Engineer: The target is UPF0215 protein Nmag_1444, from Halobacteria.

Target sequence: MKSGVRALGIAESYRGRREHERRGQYRRGRNQCQCTRDVASDDDAGNGDGSGSDDGSSGADDSVDAAHRNRSTLAGAVVRADRVVDGLTYGQCAVGGTDATDAIVSLLTDLERPDVRYVLLGAIAPAWYNILDLSRIHEAAERPVFAVTFEASPGLESDLREAFSGEALQHRLAIYRRLPPRTAVTVNDETVYARWFGCEREEAVSVIRSFTPVGGRPEPIRVARLAARAGDAYRPASQDDHDDEDVEDIYDE

Starting minibinder sequence: MRFDLRIFKEAFRQEFEAEIRRIERAVRENGGAKRAAAELDLEEIRDFFEGMMRYLQDKIDAQ

Here is the predicted structure of the unmutated complex.
């Protein structure tokens, strides 16, 4: 692959739990590499304070800051195959929502980088089952799109049924069942799992390997995740009602 | 939303340095092929860090 070929990596911030002001640290574990952003199952069960009263209704206990805590930062990083970063963009989506596809489509539409050849996504259901409709993302990108995930999985269907019901479940299942198949790809003695639109398998494997010179994480996705974490740690608590129209001021075009 | 690029560059630096420390720990704690892979990763991530810091500084300087 030519060293000047560019990929856009898209990833989300590490926000998978919410006891951020308490010291209780739990599952925190080691530096976050073990967080499963694609799967929600945090422990709202072990909570010391779960209201304990009625059932699971939602909502009211999530203070005024719930709107801020319920957002996940998305970041896009433009990276060349020779490992030069030359673009950053930002967006956001709702934790547990259905807007992540729209947010990514907006990032792609606003990017205006015809020199970007490939789009690499580091999740399929970021922000707690905010599932990505890869065909819509591919239509907006008009270039090959990849979703790369890093753990073996029996699939999300049973997890979706446990977390949702009714129309929220049916919407997510419909998208999930339309995803292209997940294929194991060996890279640098590791196995990653990819789904793609817009190219043949041979090209897909070549792209993933070309952007993963070491380890198992493509560089555009890795940089985007660090950028998303930086943006999430920086963002003020009161800026969450309109979407991401203003975040593109920092990328170069 | 707007980013103050100087504050954002500092936040990005902190995230990259945390990642570098994680990899440095992997180098110290492993041997054989795992150590060799972590050493290559450390070299690659340092190059990315330097490139990103330069990119952000160029954007700050263009304000």
């Amino acid at each position: 692959m030519k060293s000047g070929v560019r990929a856009l990596g898209i990833a989300e911030s590490y926000r998978g739990r919410r006891e951020h002001e308490r010291r209780g640290q739990y599952r925190r574990g080691r530096n976050q590499c073990q967080c499963t952003r694609d799967v929600a199952s945090d422990d709202d069960a072990g909570n010391g304070d779960g209201s304990g009263s009625d059932d699971g209704s939602s909502g009211a206990d999530d203070s005024v800051d719930a709107a801020h805590r319920n957002r996940s930062t998305l970041a896009g990083a433009v990276v060349r195959a020779d490992r030069v970063v030359d673009g950053l963009t930002y967006g956001q989506c709702a934790v547990g929502g259905t807007d992540a596809t729209d947010a990514i489509v907006s990032l792609l539409t606003d990017l205006e980088r015809p020199d970007v050849r490939y789009v690499l996504l580091g999740a399929i259901a970021p922000a707690w089952y905010n599932i990505l409709d890869l065909s819509r993302i591919h239509e907006a990108a008009e270039r090959p799109v990849f979703a790369v995930t890093f753990e073996a999985s029996p699939g999300l269907e049973s997890d979706l049924r446990e977390a949702f019901s009714g129309e929220a479940l049916q919407h997510r299942l419909a998208i999930y069942r339309r995803l292209p198949p997940r294929t194991a790809v060996t890279v640098n003695d590791e196995t990653v799992y990819a789904r793609w639109f817009g190219c043949e398998r041979e090209e897909a494997v070549s792209v993933i390997r070309s952007f993963t010179p070491v380890g198992g994480r493509p560089e555009p996705i890795r940089v985007a995740r660090l950028a998303a974490r930086a943006g999430d740690a920086y963002r003020p608590a009161s800026q969450d009602d309109h979407d991401d129209e203003d975040v593109e001021d920092i990328y170069d075009e | 939303m707007r980013f103050d690029l100087r504050i954002f560059k500092e936040a990005f630096r902190q995230e990259f340095e945390a990642e570098i420390r994680r990899i440095e720990r992997a180098v110290r704690e492993n041997g054989g092929a795992k150590r060799a892979a972590a050493e290559l990763d450390l070299e690659e991530i340092r190059d990315f860090f330097e490139g990103m810091m330069r990119y952000l500084q160029d954007k700050i300087d263009a304000q």

Analyst: All structures and binding effects here are predictions from modelled interfaces, not measurements.

Engineer: What should M1K/L56F do to complex formation?

Analyst: It is predicted to leave complex formation about the same, so the starting design stays. In the binder's opening loop, Met1 only grazes target Asp246 and Val247, and lysine finds no steady partner. In helix 2, Phe56 sits more fully against target Leu88 than leucine does, but binder Met52 loses its contact there, which may make this an even trade.

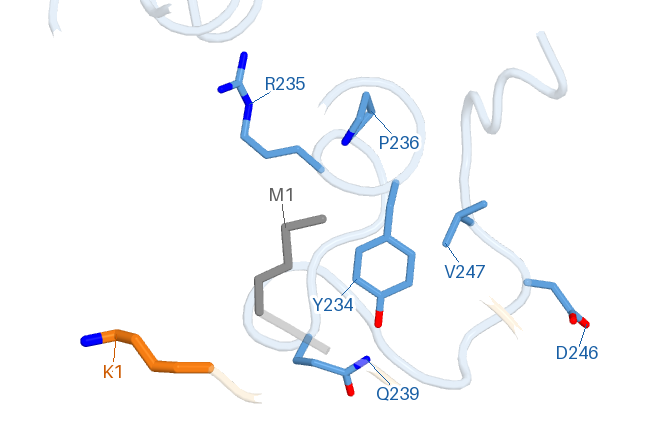
M1K, with the old side chain in gray, the new one in orange and target residues, including Tyr234, Asp246 and Val247, in blue. Throughout, dashed lines are the polar contacts of just the one model drawn; the text follows the consensus of the predictions, so the two can differ.

Engineer: If we introduce F16N, should we expect the binder to improve?

Analyst: No, expect a decline. Phe16 in helix 1 rests against target Leu226, whereas asparagine hardly reaches it, and the binder shifts. A small polar amide is probably poor cover for that hydrophobic side chain.

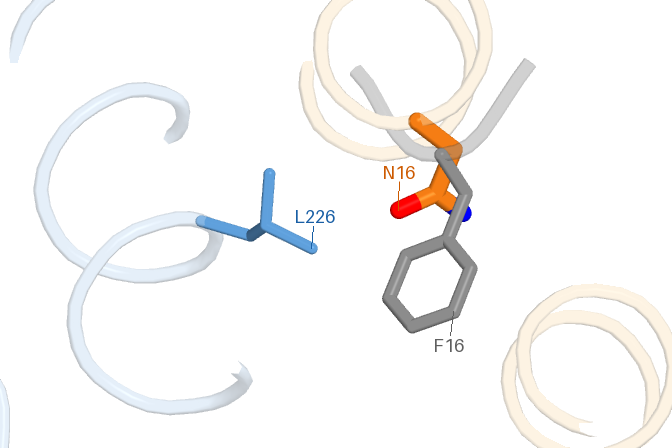
F16N beside target Leu226.

Engineer: Is the R2K mutant better, worse or the same as the best design so far?

Analyst: About the same, by prediction. Arg2 in the opening loop brushes target Tyr234 and Asp246, and lysine keeps only the faint Tyr234 contact. The pose moves, but the charge is conserved at a position that seems to contribute little.

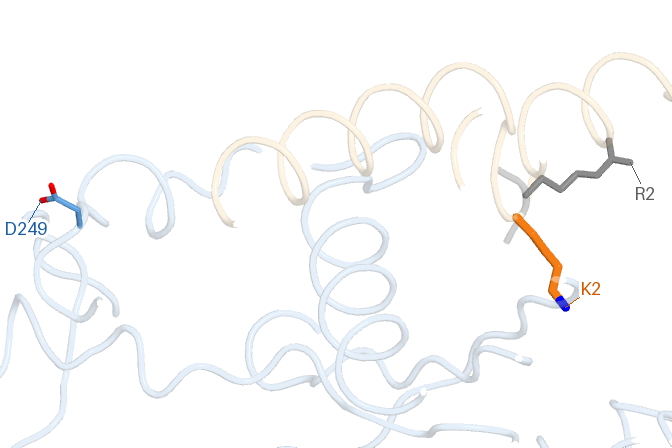
R2K with target Asp249.

Engineer: Does M52E improve or worsen binding?

Analyst: It is predicted to worsen it greatly. Met52 in helix 2 lies against target Val85 and Leu88. The mutant cannot be placed reliably on the target, so its contacts are unknown, but burying a carboxylate against those hydrophobic residues would likely be costly.

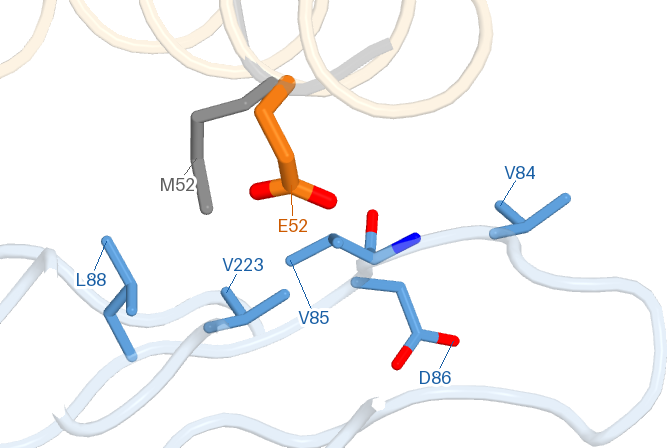
M52E laid onto the earlier design's pose, with target Val85, Leu88 and Val223.

Engineer: What is the net effect of E19Y on binding?

Analyst: A predicted net loss. Glu19 in helix 1 forms a salt bridge with target Arg222. Tyrosine lies against Arg222 and Leu226 instead, and the pose shifts. Binder Asp41 also loses its bridge to Arg222, and binder Asp4 its backbone hydrogen bond to target Tyr234. The added packing apparently cannot repay these polar losses.

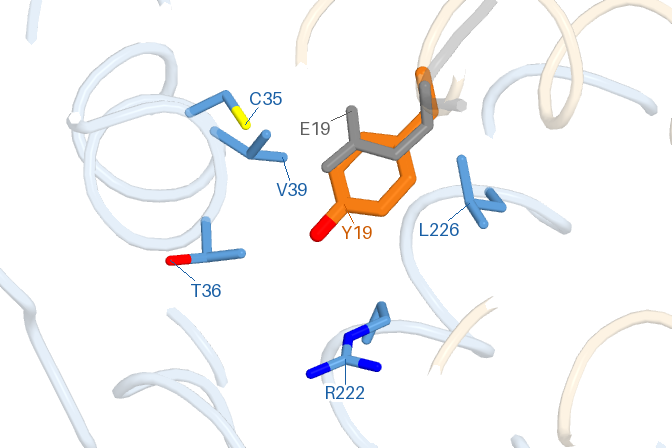
E19Y with target Arg222 and Leu226, the old binder laid onto the new pose.

Engineer: How should Y55R affect complex formation?

Analyst: Complex formation is predicted to be disfavoured. Tyr55 in helix 2 contacts target Asp86 and Leu88 and hydrogen-bonds to the Ile250 backbone. Arginine instead bonds to the target's Val85 backbone and leans on Tyr251. The binder shifts, and its Phe48 loses contact with target Val79 and Arg83, suggesting that the ring at 55 helps seat the helix.

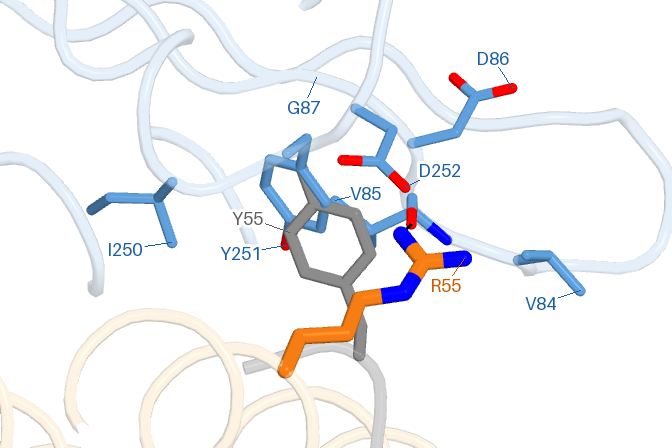
Y55R among target Val85, Asp86, Ile250 and Tyr251.

Engineer: Should we expect an improvement from E44I?

Analyst: Yes, a large improvement is expected, and this becomes the best design so far. Glu44 in helix 2 touches target Val214 and forms a salt bridge with Arg83, but also sits near the negative Glu219. Isoleucine keeps the packing against Arg83 and Val214 and adds target Pro213, while binder Asp47 comes against Arg83. Relief from repulsion and better hydrophobic contact probably outweigh the lost bridge.

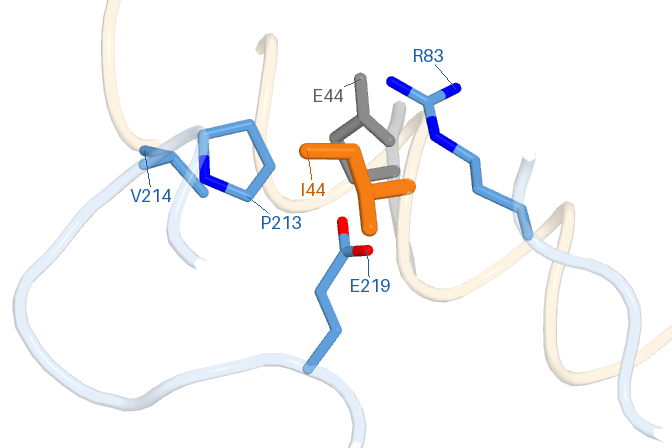
E44I with target Arg83, Pro213, Val214 and Glu219.

Engineer: Is F48Y better, worse or the same against that design?

Analyst: It is predicted to be better, and is carried forward with E44I. Both rings, midway along helix 2, contact target Val79, Arg83, Val85, Glu219 and Val223, so the contacts alone do not explain the gain. A hydroxyl may suit a site that mixes valines with charged residues.

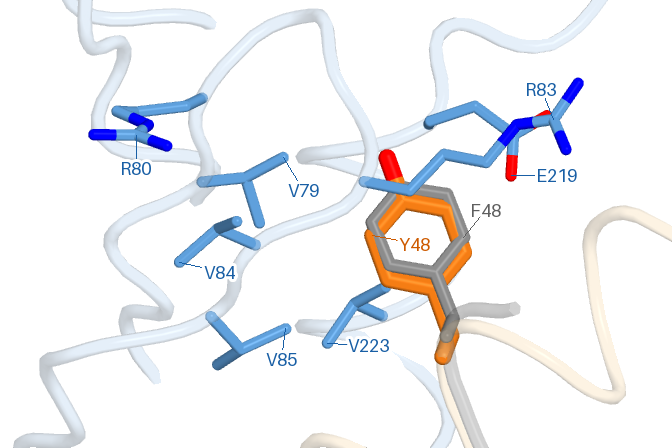
F48Y among target Val79, Arg83, Val85, Glu219 and Val223.

Engineer: Does A11L help or hurt binding?

Analyst: Neither; it looks neutral in the prediction and is not kept. Ala11 in helix 1 touches target Ala230, and leucine extends to Ala233 and Tyr234 as well. That wider hydrophobic contact brings no clear benefit here.

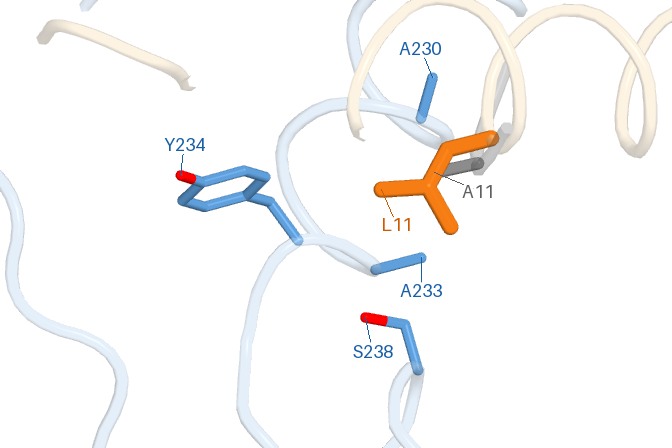
A11L beside target Ala230, Ala233 and Tyr234.

Engineer: What is the net effect of I44K?

Analyst: A large net loss in predicted binding, so Ile44 stays. Lysine still contacts target Arg83 and Pro213, but gives up Val214 and brings a positive charge close to Arg83. Binder Asp47 also loses its packing there. With target Arg83 and Glu219 both nearby, either charge at 44 seems to meet a repelling neighbour.

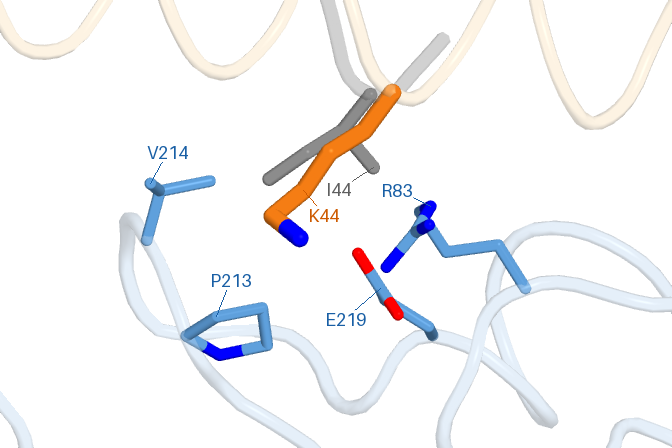
I44K with target Arg83, Pro213, Val214 and Glu219.

Engineer: What is the prediction for complex formation with F8W?

Analyst: It is predicted to be essentially unaffected. Phe8 in helix 1 contacts target Tyr90, Ala230 and Tyr234. Tryptophan gains target Leu88 and a hydrogen bond to Tyr90, but leaves Tyr234, and the pose moves. The changes may cancel, and the substitution is not kept.

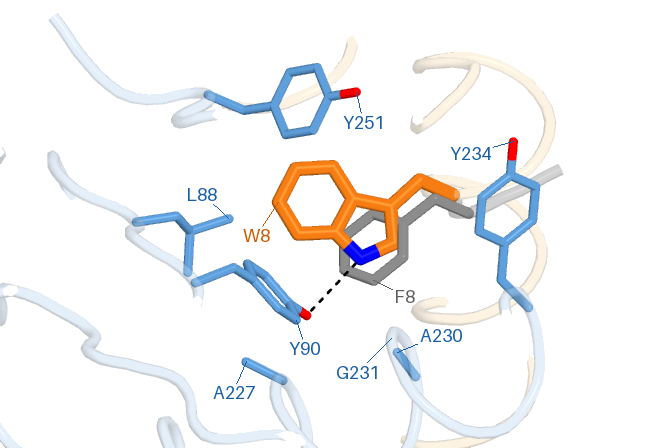
F8W among target Leu88, Tyr90, Ala230 and Tyr234.

Engineer: If we introduce F8L/A11L, should the binder improve?

Analyst: Yes, improvement is expected, and both substitutions join the best design so far. Leu8 keeps target Ala230 but gives up Tyr90 and Tyr234, while Leu11 reaches beyond Ala230 to Ala233 and Tyr234. Since A11L alone is neutral, the gain comes from F8L or from the combination. Perhaps two leucines a helical turn apart fit this target helix better than a leucine beside a bulky ring.

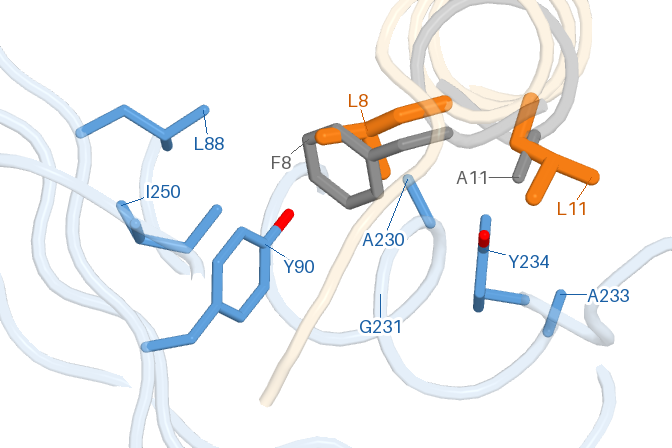
F8L/A11L with target Tyr90, Ala230, Ala233 and Tyr234.

Engineer: Is I23S/D47E better, worse or the same?

Analyst: It is predicted to be about the same, and neither substitution is kept. Position 23 in helix 1 only skims target Arg222, as isoleucine or serine. In helix 2, Glu47 preserves the packing and salt bridge that Asp47 makes with target Arg83, so either acid seems able to reach.

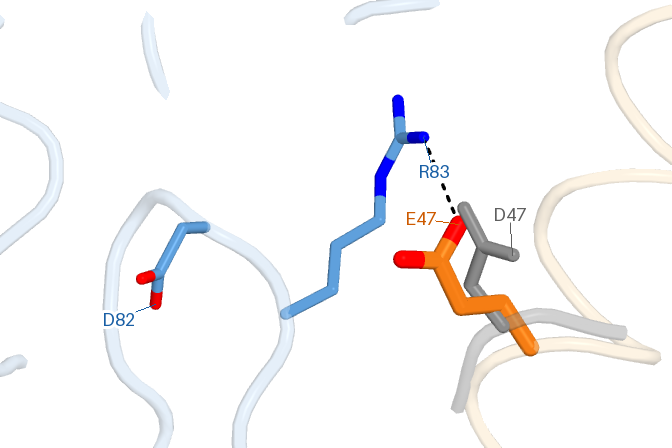
D47E beside target Asp82 and Arg83.

Engineer: Does F12M/Y48H improve or worsen binding?

Analyst: Neither; the computed effect is neutral, so the design is unchanged. In helix 1, Met12 retains Phe12's contacts with target Ala227 and Ala230 but loses Leu88. His48 loses target Val79 and Val85, yet keeps Arg83, Val223 and a hydrogen bond to Glu219 that Tyr48 also makes in the current design. That bond may help the smaller ring suffice, though neither substitution is assessed alone.

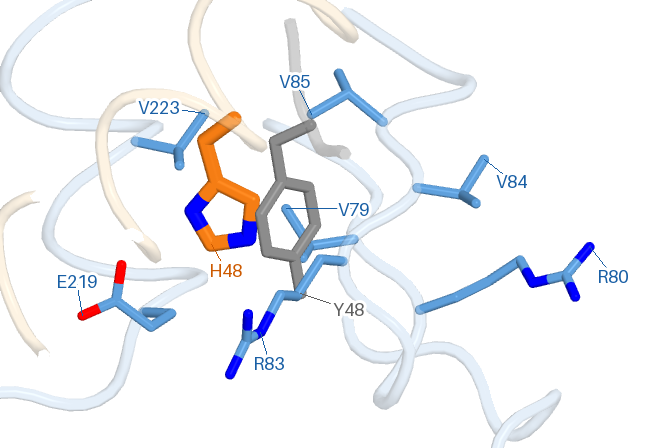
Y48H among target Val79, Arg83, Val85, Glu219 and Val223.

Engineer: What is the net effect of A18L/D47E?

Analyst: No net effect is predicted, and the pair is not kept. Neither alanine nor leucine at 18 in helix 1 makes lasting contact with the target. Glu47 again maintains the salt bridge to target Arg83, leaving the interface much as it is.

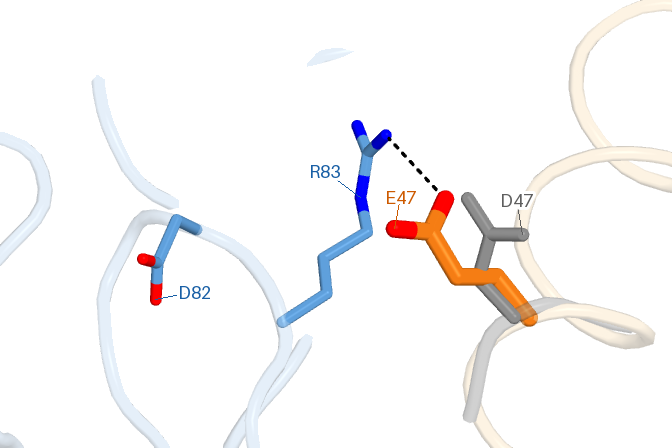
D47E with target Asp82 and Arg83.

Engineer: What should I45W do to complex formation?

Analyst: It is predicted to make no real difference, so Ile45 stays. This helix 2 residue lightly touches target Arg222 and Leu226, while tryptophan presses against both and Val223. Binder Ile44 meanwhile loses contact with target Glu219. There appears to be room for the ring, but no reward for it.

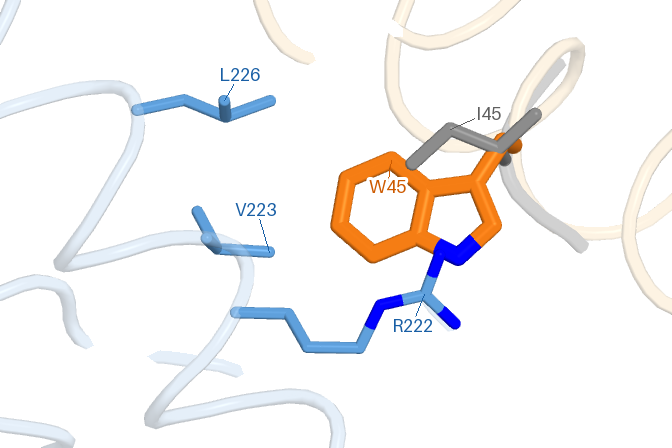
I45W beside target Arg222, Val223 and Leu226.

Engineer: Which design is best overall?

Analyst: The F8L/A11L/E44I/F48Y mutant, which has a confidently modelled interface and is predicted to bind far better than the start.

Final sequence: MRFDLRILKELFRQEFEAEIRRIERAVRENGGAKRAAAELDLEIIRDYFEGMMRYLQDKIDAQ

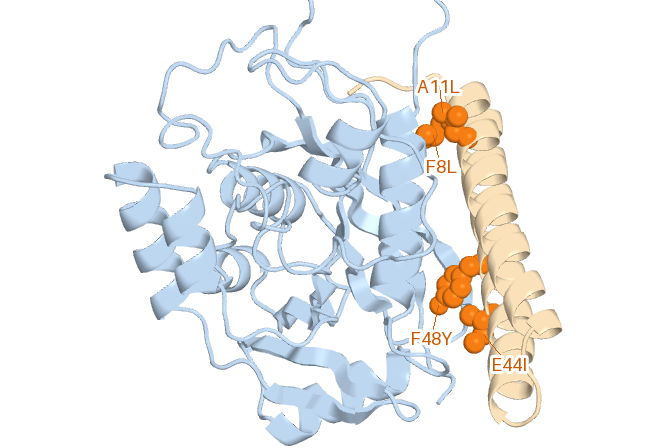
The final complex, with the target in pale blue, the binder in pale orange and the side chains that differ from the start as orange spheres.

Engineer: What does this target want from a binder?

Analyst: The predictions most strongly favour uncharged, hydrophobic side chains at two places on binder helix 2: Ile44 between target Arg83, Pro213 and Glu219, and Met52 against target Val85. At binder 48, they favour a ring that can both pack and hydrogen-bond to target Glu219, with tyrosine ahead of phenylalanine. At binder 55, tyrosine beats arginine along the target strand from Val85 to Leu88.

On helix 1, they favour Leu8 and Leu11 together around target Ala230, and Phe16 against target Leu226. Acids appear to belong where they can pair with arginines: binder Glu19 and Asp41 with target Arg222, and binder Glu43 and Asp47 with target Arg83. Of those, only Glu19 is probed by removing its charge.

The predictions argue against either charge at binder 44, an acid at 52, a small polar residue at 16 and trading the salt bridge at 19 for a ring. Tryptophan at 8 or 45 brings no expected gain, so matching the local chemistry seems to matter more than adding bulk.